A single tyrosine was the only aromatic residue in this site, set in a helix among glutamates, lysines and aliphatic side chains. The site belonged to a putative pterin-4-alpha-carbinolamine dehydratase from Photobacterium, or possibly one domain of it, and the binder was an antibody Fv. Every structure and binding outcome you will meet here was computed, and none was measured.

The target sequence was: MTSLDKLKCEACHSGSPKLSDDVLAEYMEALPEWQVINPNGVNRITRTFKFSNYKQAWEFSNKVSQLAEEEFHHPTLVLEWGKVTVTWWTHDIKGIHLNDVICAKNTEKLFLS

The starting design was: VH: EVKLLESGPGLVQPSQTLSLTCTVSGFSLTYYIVSWVRQPPGKGLEWIAAILFNGITEYNSALKSRLSINRDTSKSQVFLKMNSLQTEDTAIYFCTRSKLELFPEYWGPGTMVTVSS VL: DIQMTQSPPSLSASLGDKVTITCQASQDIYIYIAWYQQKPGKAPRQLIRYISRLLLGTPSRFSGSGSGRDFSFSISNVASEDIASYYCLQVFDLATFGAGTKLEIK

Predicted structure:
Amino acid sequence: MTSLDKLKCEACHSGSPKLSDDVLAEYMEALPEWQVINPNGVNRITRTFKFSNYKQAWEFSNKVSQLAEEEFHHPTLVLEWGKVTVTWWTHDIKGIHLNDVICAKNTEKLFLS
Amino acid sequence: EVKLLESGPGLVQPSQTLSLTCTVSGFSLTYYIVSWVRQPPGKGLEWIAAILFNGITEYNSALKSRLSINRDTSKSQVFLKMNSLQTEDTAIYFCTRSKLELFPEYWGPGTMVTVSS
Amino acid sequence: DIQMTQSPPSLSASLGDKVTITCQASQDIYIYIAWYQQKPGKAPRQLIRYISRLLLGTPSRFSGSGSGRDFSFSISNVASEDIASYYCLQVFDLATFGAGTKLEIK
């Protein structure tokens, strides 16, 4: 059991702080396989996970969906044959919250396990 | 600029309680992990405790029964207590900062603690 | 609890040599290993994280490799400023340093 397994998303509302660009850049150093994208001016963090077939990709997408329900914080998921694209962001603040970084790290750990 | 500074008693006697303070600046305790690492003279590094940015604490299993770590986020301070000191607890104690892993990325200069009767 | 077995405890090298230090974890730690340098009287400095990723400012003659339980740290073209102790650190579950390797230049 890792210390990061104890990190939990907290409740978030429109007044919750988004990460500054400098702090986000620092956290992205701990997420080297993820990238920041900015569709329509809103920062999001995204990664595509690759698999041998659709069934493996589908099983992974279910694990991510289960994580999202446990944390009550939900990503965009795109399931395709042999890949899942996972994108974390916080709608209420239109940007990246610490929750998104925590969930990205936990998504990565689901993939490694 | 990120800075961490340890302060402590220097010399303590066996069976007493060690109290250490780490004062931080240049970052918020609510976004980063602070850990304590010690090093006995001439020996290796030993991680001993951490407080996560959500306030959860983690301890080295061998030392857990004697340790407590806590913080005051408004004062930018982290506190370590160690009970029932022995001479083997003589070490330099470092305060460190990490992001998402317990990898120390920034270190204080350390404070020497000598446990001697 | 995860143990890190670091070898050798000390090394003596000539300038320009290549040296290698190893760490073996008691279980899989995936990518969650870093390497630290500590010069006498100073706090440690992180050189490498996530097996092989050099921090900014780490000379390219330093390298890391490995997978699973078995990891290596190498210095090519050893220089006099490399006199230090070197430690691996796992952070997959809590944090555990290896015992360290003292590098000397003969």

Numbering runs sequentially along each chain; binder residues carry VH or VL, and unlabelled residues are the target's. The starting design could not be placed on the target with confidence.

The first mutant was VH L52Y, in CDR-H2, and predicted affinity increased greatly. A defined pose emerged, with the tyrosine lying against K6 and L7 near the target's N-terminus. Its broad ring plausibly covered both the lysine's hydrocarbon stem and the neighbouring leucine. This became the best design so far.

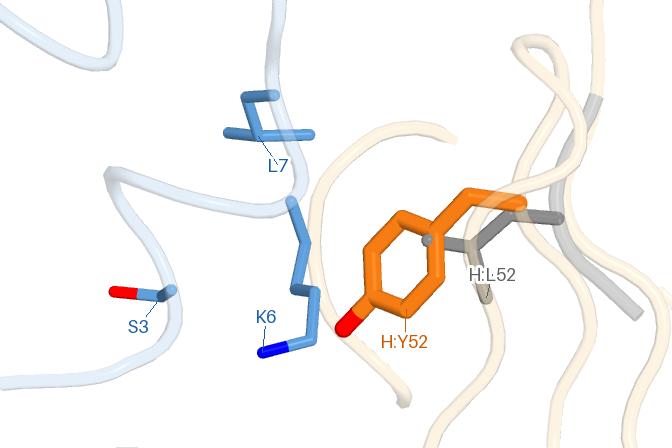
VH L52Y is shown near target S3, K6 and L7, with the old side chain gray, the new one orange and target residues blue. Here and below, any dashes link polar atoms that lie close in one sampled model; a bond that most other predictions lack is treated as absent in the text.

With VH Y52S+I56L, the modelled interface deteriorated severely. The tyrosine had touched K6 and L7, and VH I56 had rested on K6, but now no reliable pose remained. Losing the ring was a likely cause, although the two substitutions were not separated. Neither was kept.

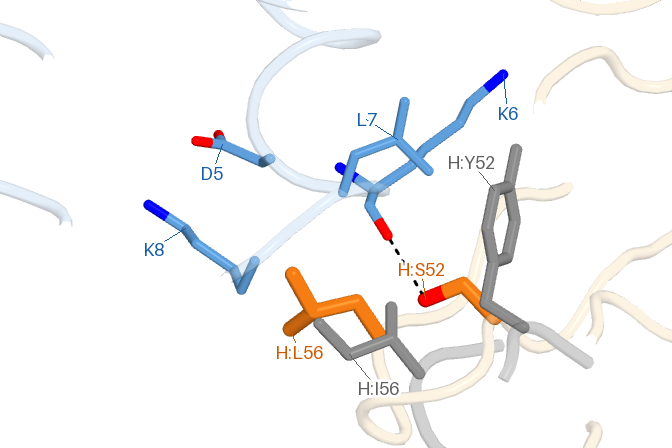
VH Y52S+I56L is shown with target D5, K6, L7 and K8.

VH Y106R, in CDR-H3, gave a predicted loss. The tyrosine had only grazed E26, and the arginine, despite its complementary charge, found no stable partner. VH K99 picked up contact with A30, so the contacts did not readily explain the decline. The tyrosine stayed.

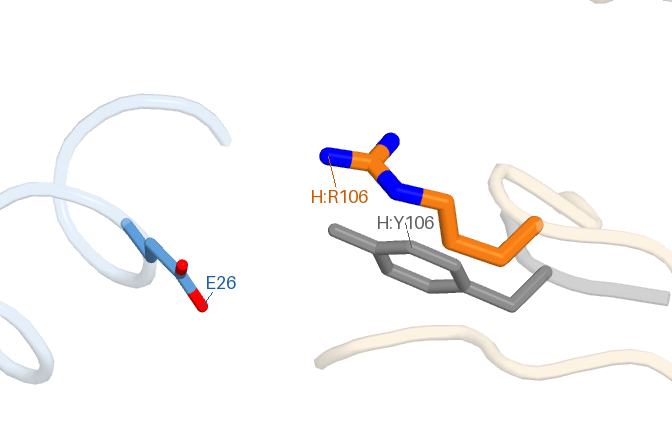
VH Y106R is shown with target E26.

In the same loop, VH E101D increased predicted affinity. The glutamate had lain along K105 and formed salt bridges with K105 and K109; the shorter aspartate kept just the bridge to K105. Elsewhere, VH K99 reached A30 and VL Y30 met E33 with a hydrogen bond, while VH Y31 left L19, VL Y32 left L112, and VL Y50 lost its bond to the A30 backbone. The shorter acid may have let the loops settle differently. It was carried forward.

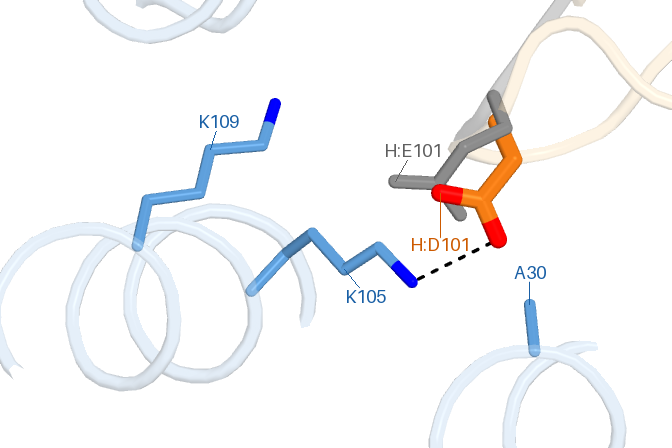
VH E101D is shown with target A30, K105 and K109.

Back in CDR-H2, VH N54V left the modelled interface about as good as before. The asparagine's hydrogen bond to the K6 backbone went, and valine merely brushed K8. The VH T57 backbone bonded to K6 instead, perhaps compensating. The asparagine was retained.

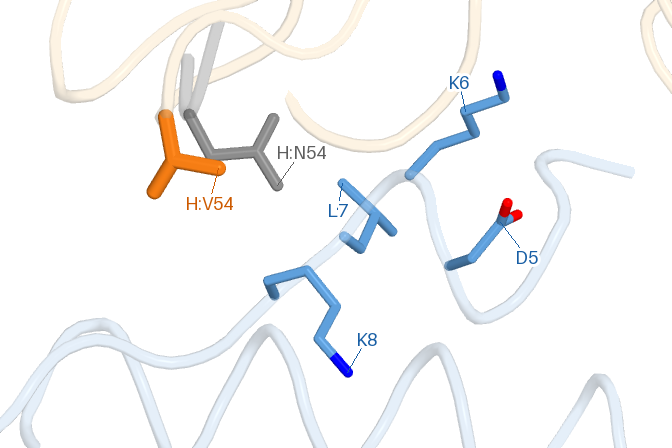
VH N54V is shown with target D5, K6, L7 and K8.

VH Y52M was inferior by the score. Methionine maintained the contact with K6 but gave up L7, suggesting that a flexible hydrophobic chain could not cover this patch as the tyrosine had. It was set aside.

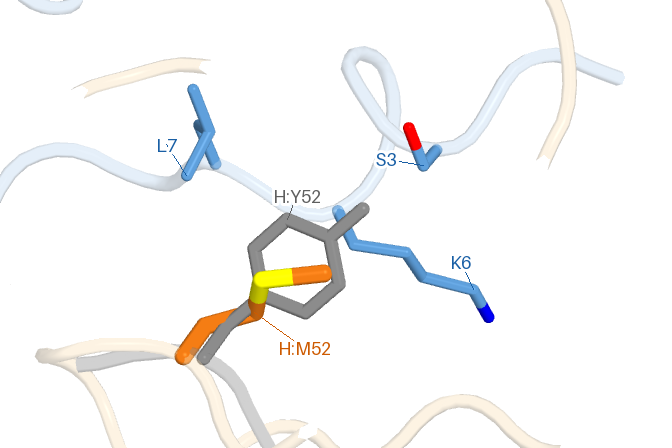
VH Y52M is shown with target S3, K6 and L7.

Then came VL Y32F, in CDR-L1, and a large predicted loss. The tyrosine had nestled against K105 and E108, hydrogen bonding to both. Without the hydroxyl, the ring lay against L112 instead, and VL Y30 traded its E33 contacts for a bond to the L112 backbone. That one oxygen apparently anchored the ring on a charged stretch of helix, and the tyrosine was kept.

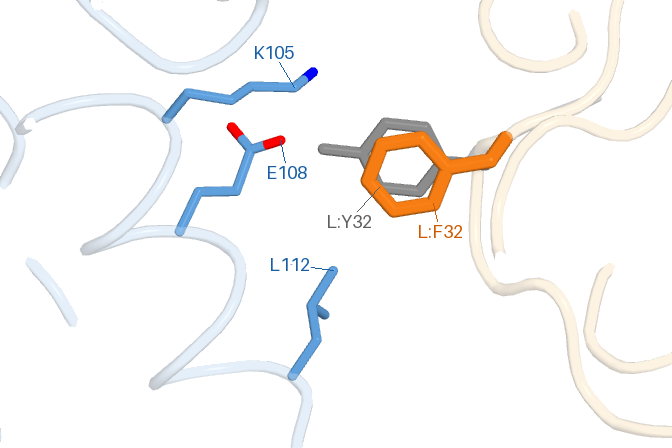
VL Y32F is shown with target K105, E108 and L112.

For VH Y31K, in CDR-H1, predicted affinity was essentially unchanged. The ring's contact with L98 disappeared, but the hydrogen bond to Y27, the site's lone tyrosine, survived because it came from the binder's backbone. VH T57 again took over from VH N54 in bonding to K6. The side chain seemed to matter little here, and the substitution was not adopted.

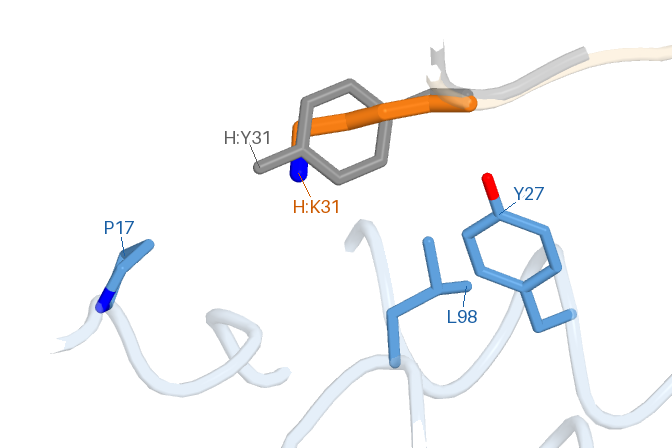
VH Y31K is shown with target P17, Y27 and L98.

VH Y52W + VL Y32F decreased predicted affinity sharply. Tryptophan touched K6 but missed L7, while the phenylalanine again abandoned K105 and E108 for L112. VL Y30 lost E33, and VL Y50 regained its bond to the A30 backbone. Since VL Y32F had already caused a large loss alone, this mutant said little about tryptophan. Both were discarded.

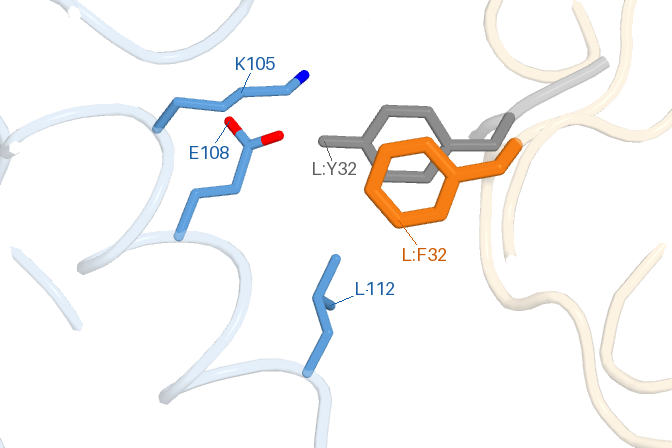
The VL Y32F substitution is shown with target K105, E108 and L112.

With VH Y52Q, the modelled interface deteriorated. Glutamine only skimmed S3, L4, K6 and L7, probably offering too little nonpolar surface to replace the ring. The bond from VH N54 to K6 also went, as did the packing of VH K99 against A30 and of VL Y32 against E108. The best design so far stood.

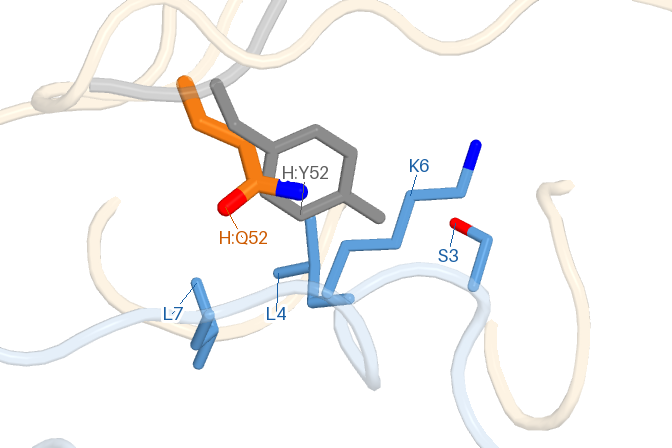
VH Y52Q is shown with target S3, L4, K6 and L7.

VH I56A brought a predicted gain. Alanine still touched K6, as isoleucine had, and the nearby VH Y52 now reached T2 and hydrogen bonded to it. The bond to K6 passed from VH N54 to VH T57, though that exchange had earlier come without benefit. Removing bulk may have let CDR-H2 sit more comfortably, and the alanine joined the best design so far.

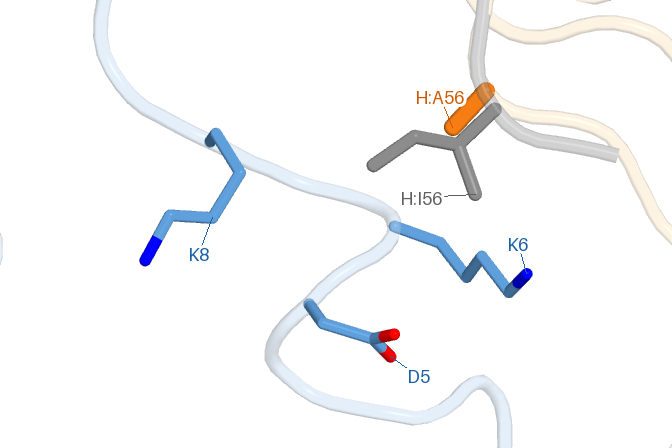
VH I56A is shown with target D5, K6 and K8.

The pair VH K99I + VL I31M proved superior by the score. In CDR-H3, isoleucine preserved the lysine's packing against E26, Y27 and A30 while giving up its salt bridge to E29, so nonpolar contact appeared sufficient there. In CDR-L1, the old isoleucine had made only glancing contact with P32 and E33, whereas methionine settled against E108. VH N54 recovered its bond to K6 and VL Y32 returned to L112, but VH Y52 left T2 and VL Y30 lost its bond to E33. Neither substitution could be credited alone, and both were carried forward.

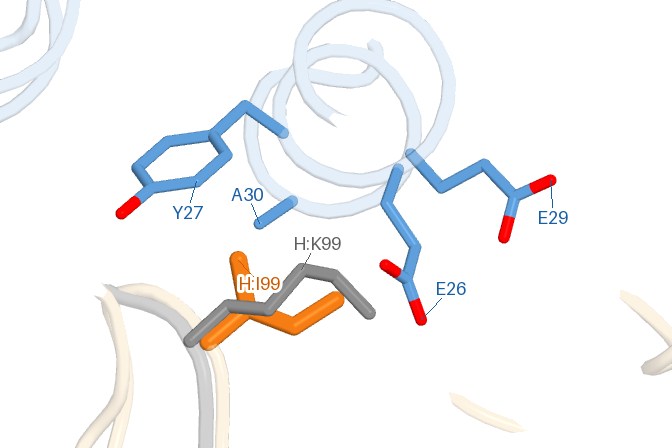
The VH K99I substitution is shown with target E26, Y27, E29 and A30.

VH T30S, in CDR-H1, made no appreciable difference to predicted affinity. Threonine and serine each just brushed L98, so the missing methyl group presumably had little to do. Threonine remained.

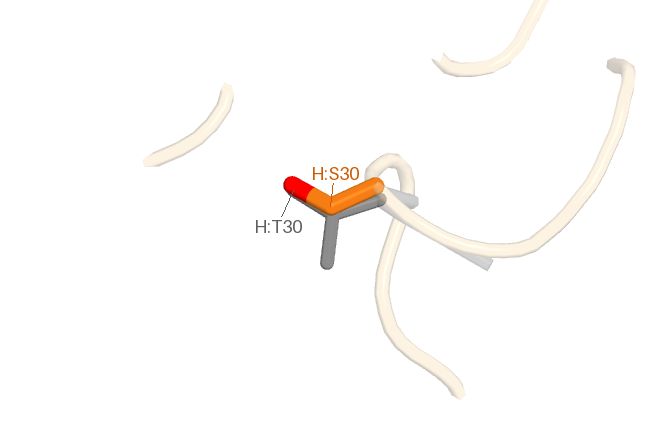
VH T30S is shown, with no target residue close enough to be drawn.

VH Y52L+A56I restored the starting residues at both positions, and predicted affinity decreased. Leucine held L7 but not K6, and isoleucine scarcely reached K6, which also lost its bond to VH T57. VL F92 left M1, while VL D93 met T2. The result fitted the earlier gains at these positions without dividing the cost between them. A pose did survive, hinting that the other retained substitutions helped support it. The reversal was dropped.

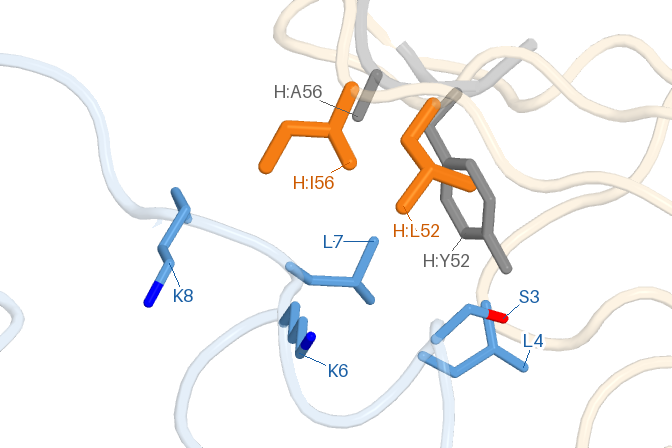
VH Y52L+A56I is shown with target S3, L4, K6, L7 and K8.

For VH F53S + VL L94V, the result was a predicted loss. The CDR-H2 phenylalanine had bridged a hydrophobic cluster of L7, L98 and I102, whereas serine only grazed the leucines. In CDR-L3, valine lost the faint contact that VL L94 had made with T2. VH N54 gained contact with L7, and VL F92 came away from M1. The missing ring was the likelier cause, though it was not tested alone. Neither substitution was retained.

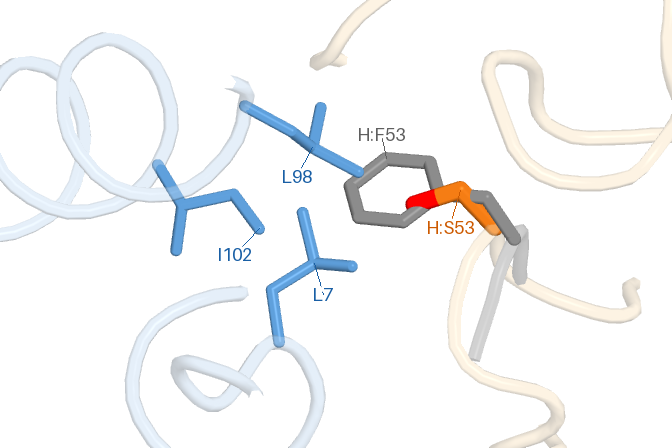
The VH F53S substitution is shown with target L7, L98 and I102.

VH Y52K was inferior to the best design so far by the score. Lysine made only fleeting contact with K6 and L7, both VH N54 and VH T57 lost their bonds to K6, and VL F92 left M1. A slender, positively charged side chain was probably a poor neighbour for the target's own lysine. It was not kept.

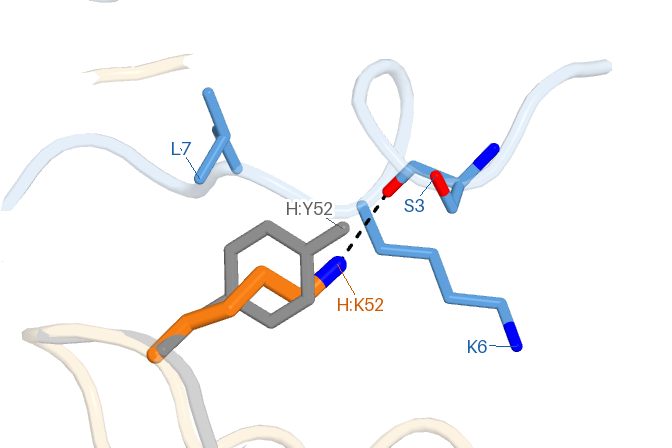
VH Y52K is shown with target S3, K6 and L7.

The best design overall was therefore VH L52Y+I56A+K99I+E101D + VL I31M. It was far superior to the start by the score, and its predicted interface was confident.

Its sequence was: VH: EVKLLESGPGLVQPSQTLSLTCTVSGFSLTYYIVSWVRQPPGKGLEWIAAIYFNGATEYNSALKSRLSINRDTSKSQVFLKMNSLQTEDTAIYFCTRSILDLFPEYWGPGTMVTVSS VL: DIQMTQSPPSLSASLGDKVTITCQASQDIYMYIAWYQQKPGKAPRQLIRYISRLLLGTPSRFSGSGSGRDFSFSISNVASEDIASYYCLQVFDLATFGAGTKLEIK

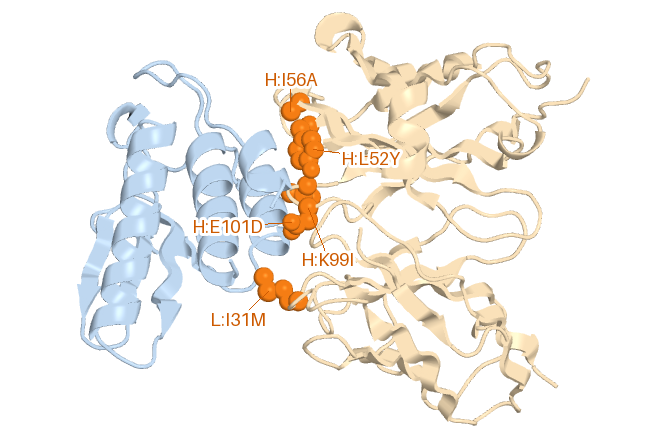
The whole final complex is shown with the target pale blue, the binder pale orange and the side chains that differ from the start as orange spheres.

So what did this target want from a binder? At its N-terminal patch, the predictions favored tyrosine at VH 52, spanning K6 and L7, and a small residue at VH 56. Beside them, VH F53 covered L7, L98 and I102, and VH N54 and the VH T57 backbone hydrogen bonded to K6.

Around Y27, the favored model placed nonpolar side chains, with VH I99 against E26, Y27 and A30, and VH L100 reaching Y27, A30, L31, V101 and K105. Charged partners flanked them: VH R97 paired with E26, VL R49 with E29, and VH D101 with K105 and, in the final model, K109 again. Of those, only VH 101 was varied, and the shorter acid was preferred. At the C-terminal helix, the predictions strongly favored tyrosine at VL 32, bonding to E108, with VL M31 alongside.

The predictions argued against removing that hydroxyl, putting methionine, glutamine or lysine at VH 52, or placing arginine at VH 106, and more tentatively against shrinking VH F53. VH 30, 31 and 54 each tolerated the substitution tried. Above all, they favored a well-placed tyrosine at each end of the target's chain, one apparently for its broad ring and the other for its hydroxyl.